# Mutating an antibody Fv against a CBM2 domain

A tryptophan offers a binder the broadest ring of any side chain, and the β-strands of this site display two. The target is a CBM2 domain-containing protein from Actinomycetes, and the binder is an antibody Fv. All structures and binding effects described here come from computation, not measurement.

Target sequence: MSYAVVGQWNGGFQADVRVTAGSAPIRGWTVRWTYANGQTVAQSWSATITSSGSSVTATNVAYNGSLGAGASTTFGLIGSWTGSNTAPTPTCTATT

Starting Fv: VH: QITLKESGPTLVKPTQTLTLTCTVSGFDFEYANIHWIRQPPGKALEWLGVIYAFNHKHYNAAFMSRLTITKDNSKNQVVLTMNNMDPVDTATYYCARGNAGSAYSNYWGQGTLVTVSS VL: DIQMTQSPSSLSASVGDRVTITCKASQDIDDVLAWYQQKPGKAPKLLIYDSDTLFTGVPDRFSGSGYGTDFTFTISSLQPEDIATYFCQQYYNDQVTFGQGTKLEIK

Predicted complex (target, then binder):
């Protein structure tokens, strides 16, 4: 599971998030993180993203929720930032 | 296999518009970031600009008045357009895929020579 | 924008020598610097990123160090295939800049 800032510019950034199944296959995933610097999500792909304050929740879409053991999928986003853009540490829960 | 390939080589006359196409394969092009960089003969590399997902783009401030970068996801192509070419713009032009998490690049095209001459 | 001043501009050394090249940034760029190797007629190859991290598959005779404004690239024991031009790149801000390069030759 990783969150990487692919690039940033004044006021904006792109991030990629990789979801990797563990030793057991999964049928769906939910990824959560908290932004420390007031960042927001403006656009996204390959996930359904909702936010509550600084907390972000991303859930799989119809075509990428089922992952075999050790398999990965990626979703991404365009976000906004000012001042600082510290990458968060995401957590993942899965439906088996 | 990841590949990037620039169109050309190209001869352009002063004041004309340069158009270069970078055709890519072997990765998820739609959301990748693609850079254009050039190298005048015997001189340093010069970064020209980058295009991200959803057509977010940034240009080198020195070139932004005459530079346009666009993507065509259906053709896996990035297009560089540079207006008002001058002999000092003679260089090898590269497209490159940026690495995740940083703007350094581990995948470059082979480069294409653009000569600006009357 | 951030200027990268690279030295020396050219360097001659013998096989087995330790080679050192430097880049100086015009402002603090933390460790956000990469080193590339470029052979004549070829595209650059990434060697080192984030100042001191070796890219996958690059021989460990190549190394980098530095933080802030002063950066060093080292070849611990020069090999014949290391004839190339070497240059640094900062990517700290949205205006990427490169050093002018150091041409490395074998005596």
């Amino acid at each position: 599971m990783s969150y990487a800032v692919v690039g940033q510019w004044n006021g904006g950034f792109q991030a990629d998030v990789r979801v990797t199944a563990g030793s057991a296959p999964i049928r769906g995933w939910t990824v959560r993180w908290t932004y420390a610097n007031g960042q927001t999500v403006a656009q996204s792909w390959s996930a359904t993203i909702t936010s509550s304050g600084s907390s972000v929740t991303a859930t799989n879409v119809a075509y990428n929720g089922s992952l075999g053991a050790g398999a990965s999928t990626t979703f991404g986003l365009i976000g906004s930032w000012t001042g600082s853009n510290t990458a968060p540490t995401p957590t993942c829960t899965a439906t088996t | 296999q990841i590949t990037l390939k620039e169109s050309g080589p190209t001869l352009v006359k002063p004041t004309q518009t340069l158009t270069l196409t970078c055709t890519v394969s072997g990765f998820d092009f739609e959301y990748a970031n693609i850079h254009w960089i050039r190298q005048p003969p015997g001189k340093a590399l010069e970064w020209l600009g980058v295009i991200y997902a959803f057509n977010h783009k940034h240009y080198n401030a020195a070139f932004m008045s005459r530079l346009t970068i666009t993507k065509d996801n259906s053709k896996n192509q990035v297009v560089l357009t540079m207006n008002n070419m001058d002999p000092v713009d003679t260089a090898t032009y590269y497209c490159a895929r940026g690495n995740a998490g940083s703007a350094y690049s581990n995948y470059w095209g082979q480069g294409t020579l653009v000569t600006v001459s009357s | 924008d951030i200027q990268m001043t690279q030295s020396p501009s050219s360097l001659s050394a013998s096989v087995g020598d330790r080679v050192t090249i430097t880049c100086k940034a015009s402002q603090d760029i933390d460790d956000v610097l990469a080193w590339y190797q470029q052979k004549p007629g070829k595209a650059p190859k990434l060697l080192i990123y984030d100042s001191d991290t070796l890219f996958t598959g690059v021989p460990d005779r190549f190394s980098g160090s530095g933080y802030g404004t002063d950066f060093t690239f080292t070849i611990s024991s020069l090999q014949p295939e290391d004839i190339a031009t070497y240059f640094c790149q900062q990517y700290y801000n949205d205006q990427v800049t490169f050093g002018q390069g150091t041409k490395l030759e074998i005596k």

Binder residues carry H: for the heavy chain or L: for the light chain, and target residues have no prefix. Numbering is sequential along each chain and follows no antibody scheme. Each variant is made from the parent, the best design so far.

In the starting model, CDR-H2 lies against Trp9, Trp45 and their neighbours. CDR-H1 reaches Val6, Gln14 and Trp45, CDR-H3 pairs with the backbone of Val5, and L:Asp94 rests on Trp9.

(1) In H:Asn33→Asp + H:Phe54→Asp, the original asparagine touches Val6, and the phenylalanine covers Gln43, Trp45 and Ile78. The prediction is a large regression from the parent. The variant has no reliable bound pose, so its contacts cannot be read. Burying carboxylates beside nonpolar side chains is probably costly, but the two mutations cannot be judged separately.

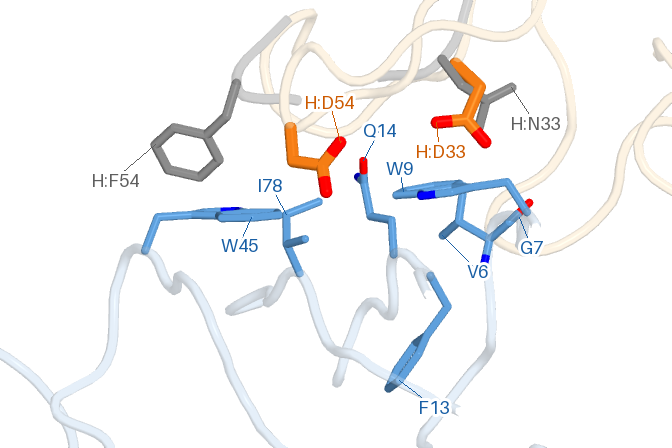
H:Asn33→Asp + H:Phe54→Asp laid onto the parent's pose near Val6, Gln14, Trp45 and Ile78, with old side chains gray, new ones orange and target residues blue. In every panel, a dashed line is a polar contact in that particular model; the text follows the consensus of the predictions, so the two can differ.

(2) H:Ala53→Val enlarges a residue that sits against Trp45 and hydrogen-bonds through its backbone to Gln14. The variant is predicted to be a far poorer binder than the parent. The model cannot place it with confidence, perhaps because a branched side chain does not fit so close to the indole ring.

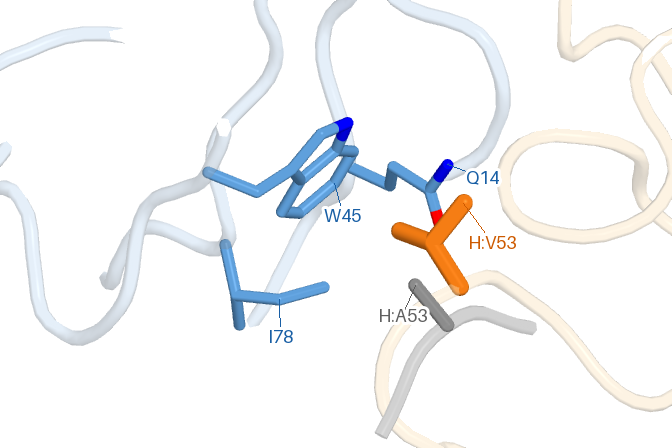
H:Ala53→Val laid onto the parent's pose, with Gln14, Trp45 and Ile78.

(3) H:Gly98→Gln adds a side chain at a CDR-H3 position with no lasting target contact. The computed result is a large gain in binding, and this variant becomes the parent. The glutamine hydrogen-bonds to the backbone of Val6. Elsewhere, the H:Gly101 backbone gains a bond to Asp16, while the H:Tyr31 backbone loses its bond to Gln14. The amide probably anchors the loop to the strand, and replacing glycine may also limit its flexibility.

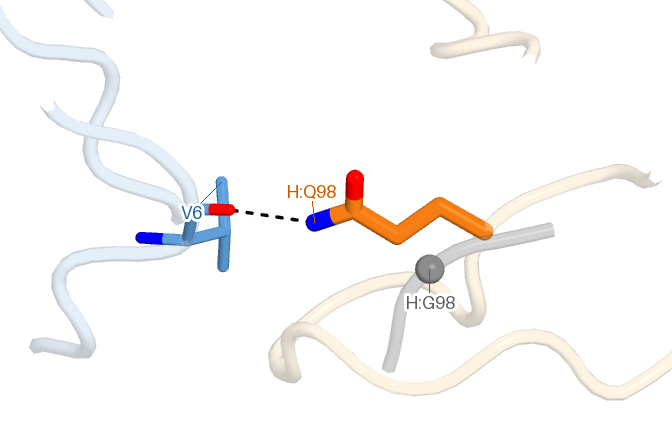
H:Gly98→Gln beside Val6.

(4) H:His56→Pro replaces a CDR-H2 residue that lies against Trp9 and Ile78 and, in this parent, hydrogen-bonds to Gln43. The variant is expected to associate far less readily than the parent. No dependable pose emerges. Proline cannot reproduce the imidazole's hydrogen bond, and its constrained backbone may distort the loop.

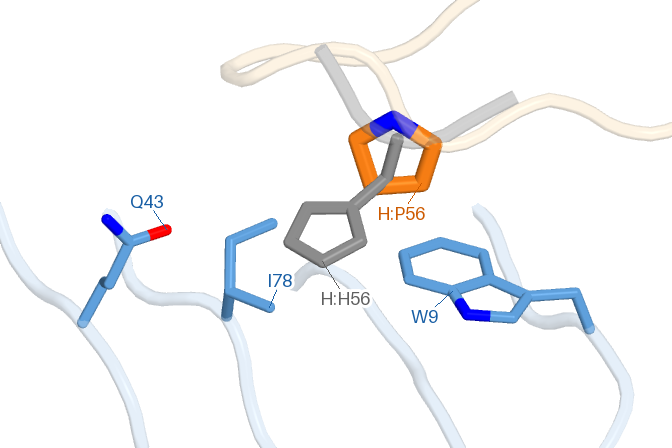
H:His56→Pro with Trp9, Gln43 and Ile78.

(5) H:Phe54→Asn + H:His58→Asn changes two rings, the first now resting on Gln43, Ser44 and Trp45, the second on Trp9. Carrying both mutations, the modelled complex appears far less stable than the parent's. Its geometry is too uncertain to interpret. Small amides are plausibly poor substitutes for rings beside tryptophans, although either mutation could dominate.

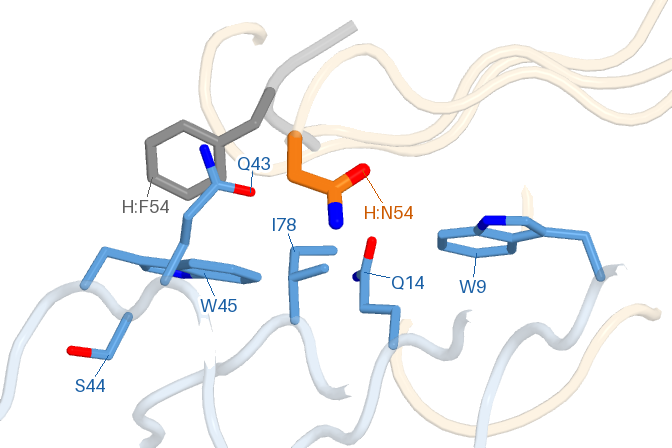
H:Phe54→Asn laid onto the parent's pose, with Trp9, Gln43, Ser44, Trp45 and Ile78.

(6) H:Asn33→Ser shortens a CDR-H1 side chain that hydrogen-bonds to Gln14 in the current parent. Predicted binding regresses sharply. Serine only grazes Val6 and Gln14, which suggests that its hydroxyl falls short of the position the amide reaches.

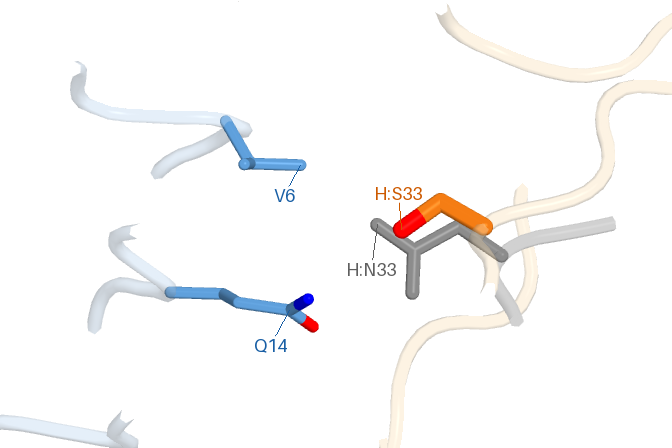
H:Asn33→Ser with Val6 and Gln14.

(7) H:Ala100→Thr + H:Ala103→Arg alters two CDR-H3 alanines, the first brushing Asp16 and the second lying against Val6. The variant is predicted to be a better binder and becomes the parent. Threonine makes only faint contact with Asp16 and Thr74, whereas arginine keeps the Val6 contact and hydrogen-bonds to the backbone of Val5. Arginine's long aliphatic stem and polar tip seem suited to this strand, but this variant alone cannot divide the credit.

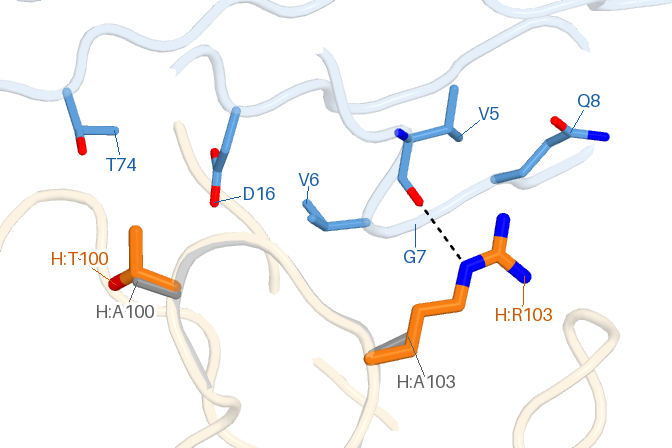
H:Ala100→Thr + H:Ala103→Arg with Val5, Val6, Asp16 and Thr74.

(8) H:Arg103→Phe exchanges that arginine, with its Val5 bond and Val6 contact, for an aromatic residue. The computed result is a loss of binding relative to the parent. Phenylalanine lies against both valines but cannot hydrogen-bond to the backbone. Nonpolar contact alone apparently does not replace arginine's combination of reach, polarity and charge.

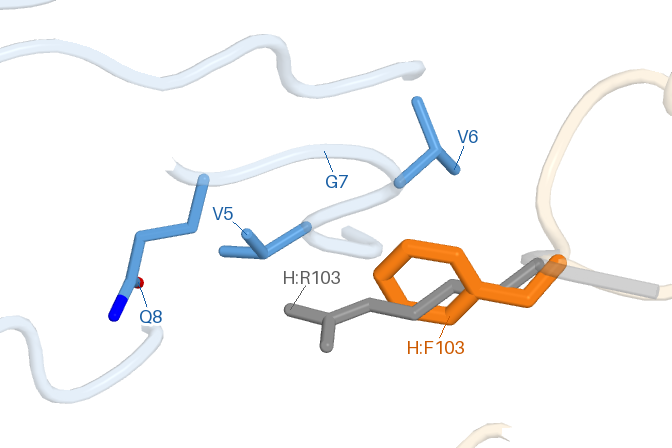
H:Arg103→Phe with Val5, Val6, Gly7 and Gln8.

(9) H:Phe54→His + H:Arg103→Gln replaces both the ring over Gln43, Ser44 and Trp45 and the arginine at Val5 and Val6. The variant is expected to associate much less readily than the parent. Histidine retains Gln43 and Trp45 but loses Ser44, while glutamine retains Val6 but loses the Val5 bond. A smaller, more polar ring and a shorter, neutral side chain may both contribute.

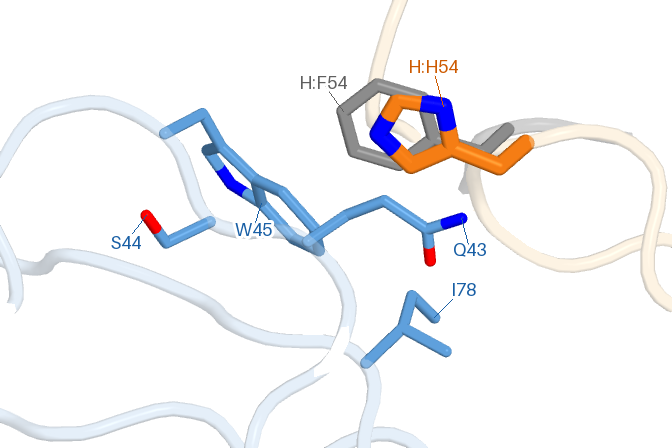
H:Phe54→His with Gln43, Ser44, Trp45 and Ile78.

(10) H:Ser102→Met lengthens a CDR-H3 residue that only skims Val6. The modelled complex appears about as stable as that of the parent, which is retained. Methionine also just skims Val6, so its extra bulk seems to find no use. The bond from H:Arg103 to Val5 disappears without evident cost, a warning that this bond may not be the whole of arginine's advantage.

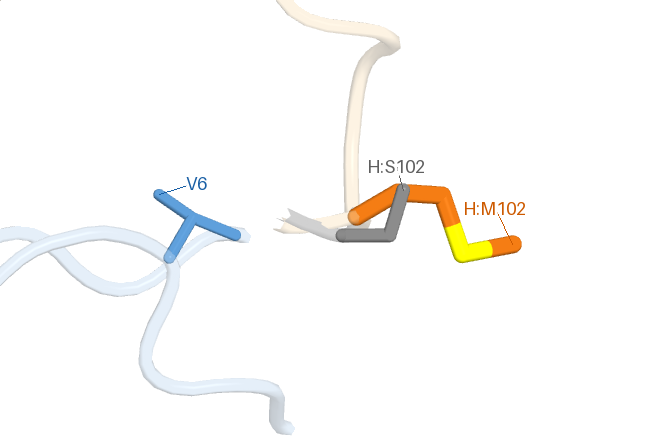
H:Ser102→Met beside Val6.

(11) H:Phe54→Asn, now on its own, removes the ring that covers Gln43, Ser44 and Trp45. The prediction is a large regression from the parent. Asparagine contacts Trp9 and Ile78 instead. H:His56 loses both its Gln43 bond and its Ile78 contact, and H:His58 leaves Trp9. The phenyl ring therefore probably helps seat much of CDR-H2.

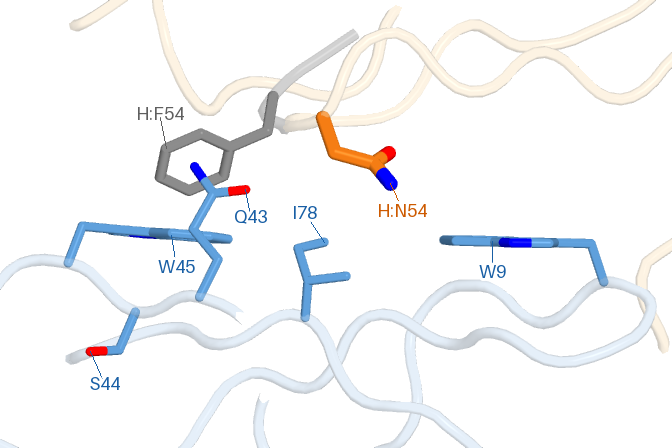
H:Phe54→Asn with Trp9, Gln43, Ser44, Trp45 and Ile78.

(12) H:His56→Pro + L:Tyr91→Thr changes the histidine at Trp9, Gln43 and Ile78, along with a CDR-L3 tyrosine that has no persistent target contact. The variant is predicted to be a poorer binder than the parent. Proline keeps only Trp9, threonine does not engage the target, and H:Phe54 picks up Ile78. Losing the histidine's contacts is a likely cause, in line with variant 4, though the light-chain mutation's share is unknown.

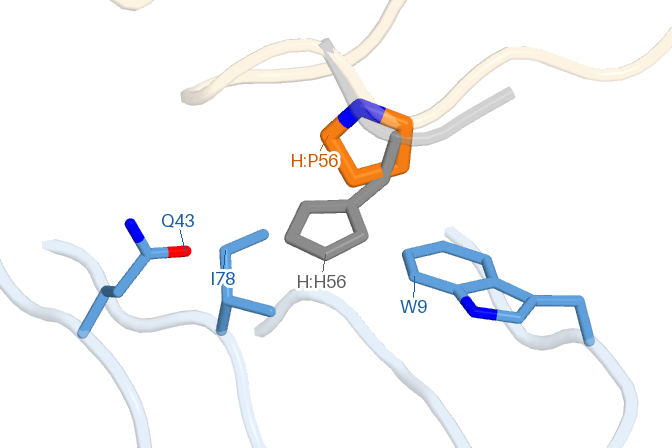
H:His56→Pro with Trp9, Gln43 and Ile78.

(13) H:His58→Gly + H:Arg103→Tyr replaces a ring on Trp9 and the arginine at Val5 and Val6. Computed binding shows a loss relative to the parent. Glycine makes no steady contact, and tyrosine lies on Val6 and Gly7 without bonding to Val5. New contacts from H:Phe54 to Ile78 and from H:Thr100 to Asp16 apparently fail to compensate, and either mutation may be responsible.

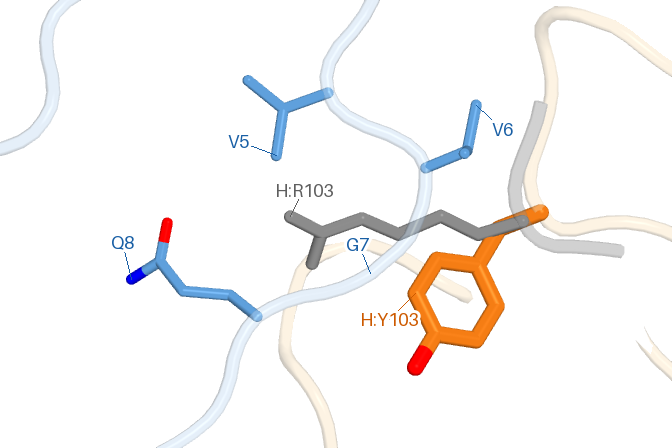
H:Arg103→Tyr with Val5, Val6, Gly7 and Gln8.

(14) H:Asn33→Gln adds a methylene to the side chain that hydrogen-bonds to Gln14. The variant is expected to associate less readily than the parent. Glutamine gives up that bond and rests on Val6. Gln14 instead bonds to the H:Tyr31 backbone and touches H:Tyr52, while H:Arg103 loses its Val5 bond. Taken with the serine variant, this suggests that the position needs an amide at just the asparagine's reach.

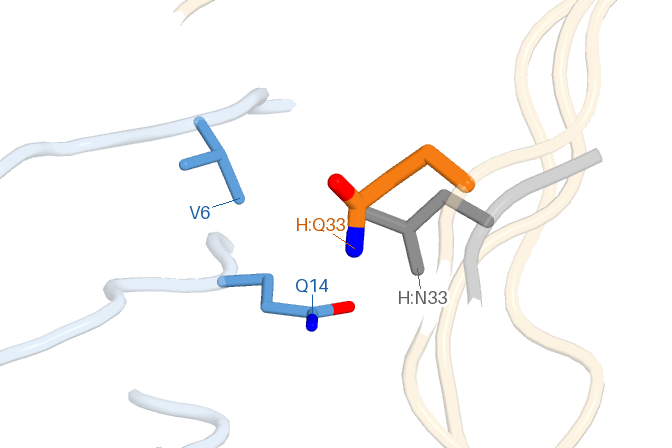
H:Asn33→Gln with Val6 and Gln14.

(15) H:Tyr31→Arg replaces a CDR-H1 ring that leans on Trp45. With this mutation, the modelled complex appears less stable than the parent's. Arginine still touches Trp45, and H:Phe54 gains Ile78, so the contacts do not explain the loss. A rigid ring may simply fit the indole better than a flexible, charged chain.

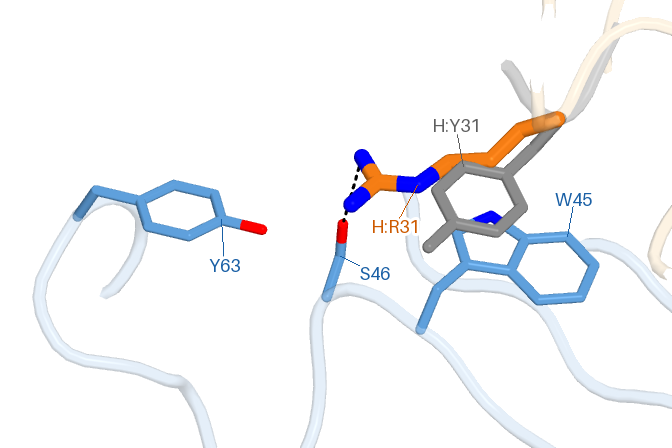
H:Tyr31→Arg with Trp45, Ser46 and Tyr63.

(16) H:His58→Phe exchanges the imidazole on Trp9 for a phenyl ring. Predicted binding is essentially unchanged, and the parent is retained. Phenylalanine lies against Trp9 too, which suggests that this contact depends more on a flat surface than on histidine's nitrogens.

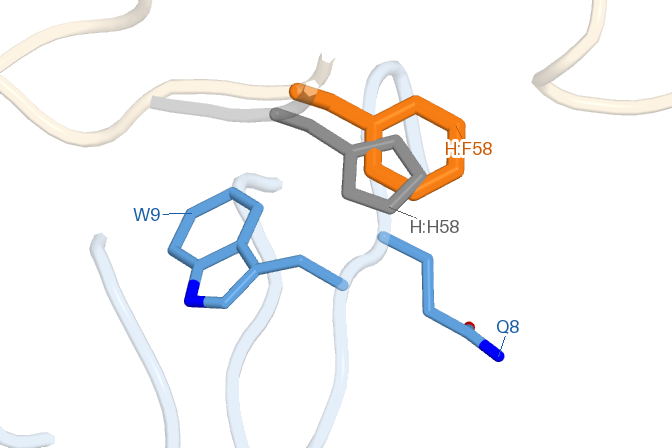
H:His58→Phe with Gln8 and Trp9.

The best design overall is variant 7, which carries H:Gly98→Gln + H:Ala100→Thr + H:Ala103→Arg. It is predicted to bind far better than the starting Fv, and its interface is modelled with confidence.

Final Fv: VH: QITLKESGPTLVKPTQTLTLTCTVSGFDFEYANIHWIRQPPGKALEWLGVIYAFNHKHYNAAFMSRLTITKDNSKNQVVLTMNNMDPVDTATYYCARQNTGSRYSNYWGQGTLVTVSS VL: DIQMTQSPSSLSASVGDRVTITCKASQDIDDVLAWYQQKPGKAPKLLIYDSDTLFTGVPDRFSGSGYGTDFTFTISSLQPEDIATYFCQQYYNDQVTFGQGTKLEIK

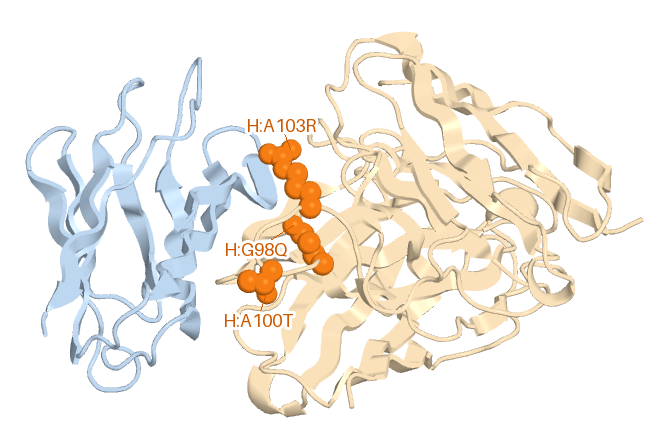
The whole final complex, with the target pale blue, the binder pale orange, and H:Gln98, H:Thr100 and H:Arg103 as orange spheres.

Against this target, the predictions favor rings around the tryptophans and well-placed polar groups along the strands. Trp45 is best met by H:Tyr31, H:Phe54 and a small H:Ala53. Trp9 is met by H:Tyr52, by H:His56, which also bonds to Gln43, and by either histidine or phenylalanine at H:58. H:Asn33 has the length to bond to Gln14. In CDR-H3, the long polar side chains of H:Gln98 and H:Arg103 reach the backbone of Val6 and Val5, respectively, while the H:Gly101 backbone bonds to Asp16 and H:102 tolerates methionine.

The predictions disfavor polar replacements at H:54, valine's extra bulk at H:53, proline at H:56, arginine at H:31, a shorter or longer side chain at H:33, and an aromatic ring in place of H:Arg103.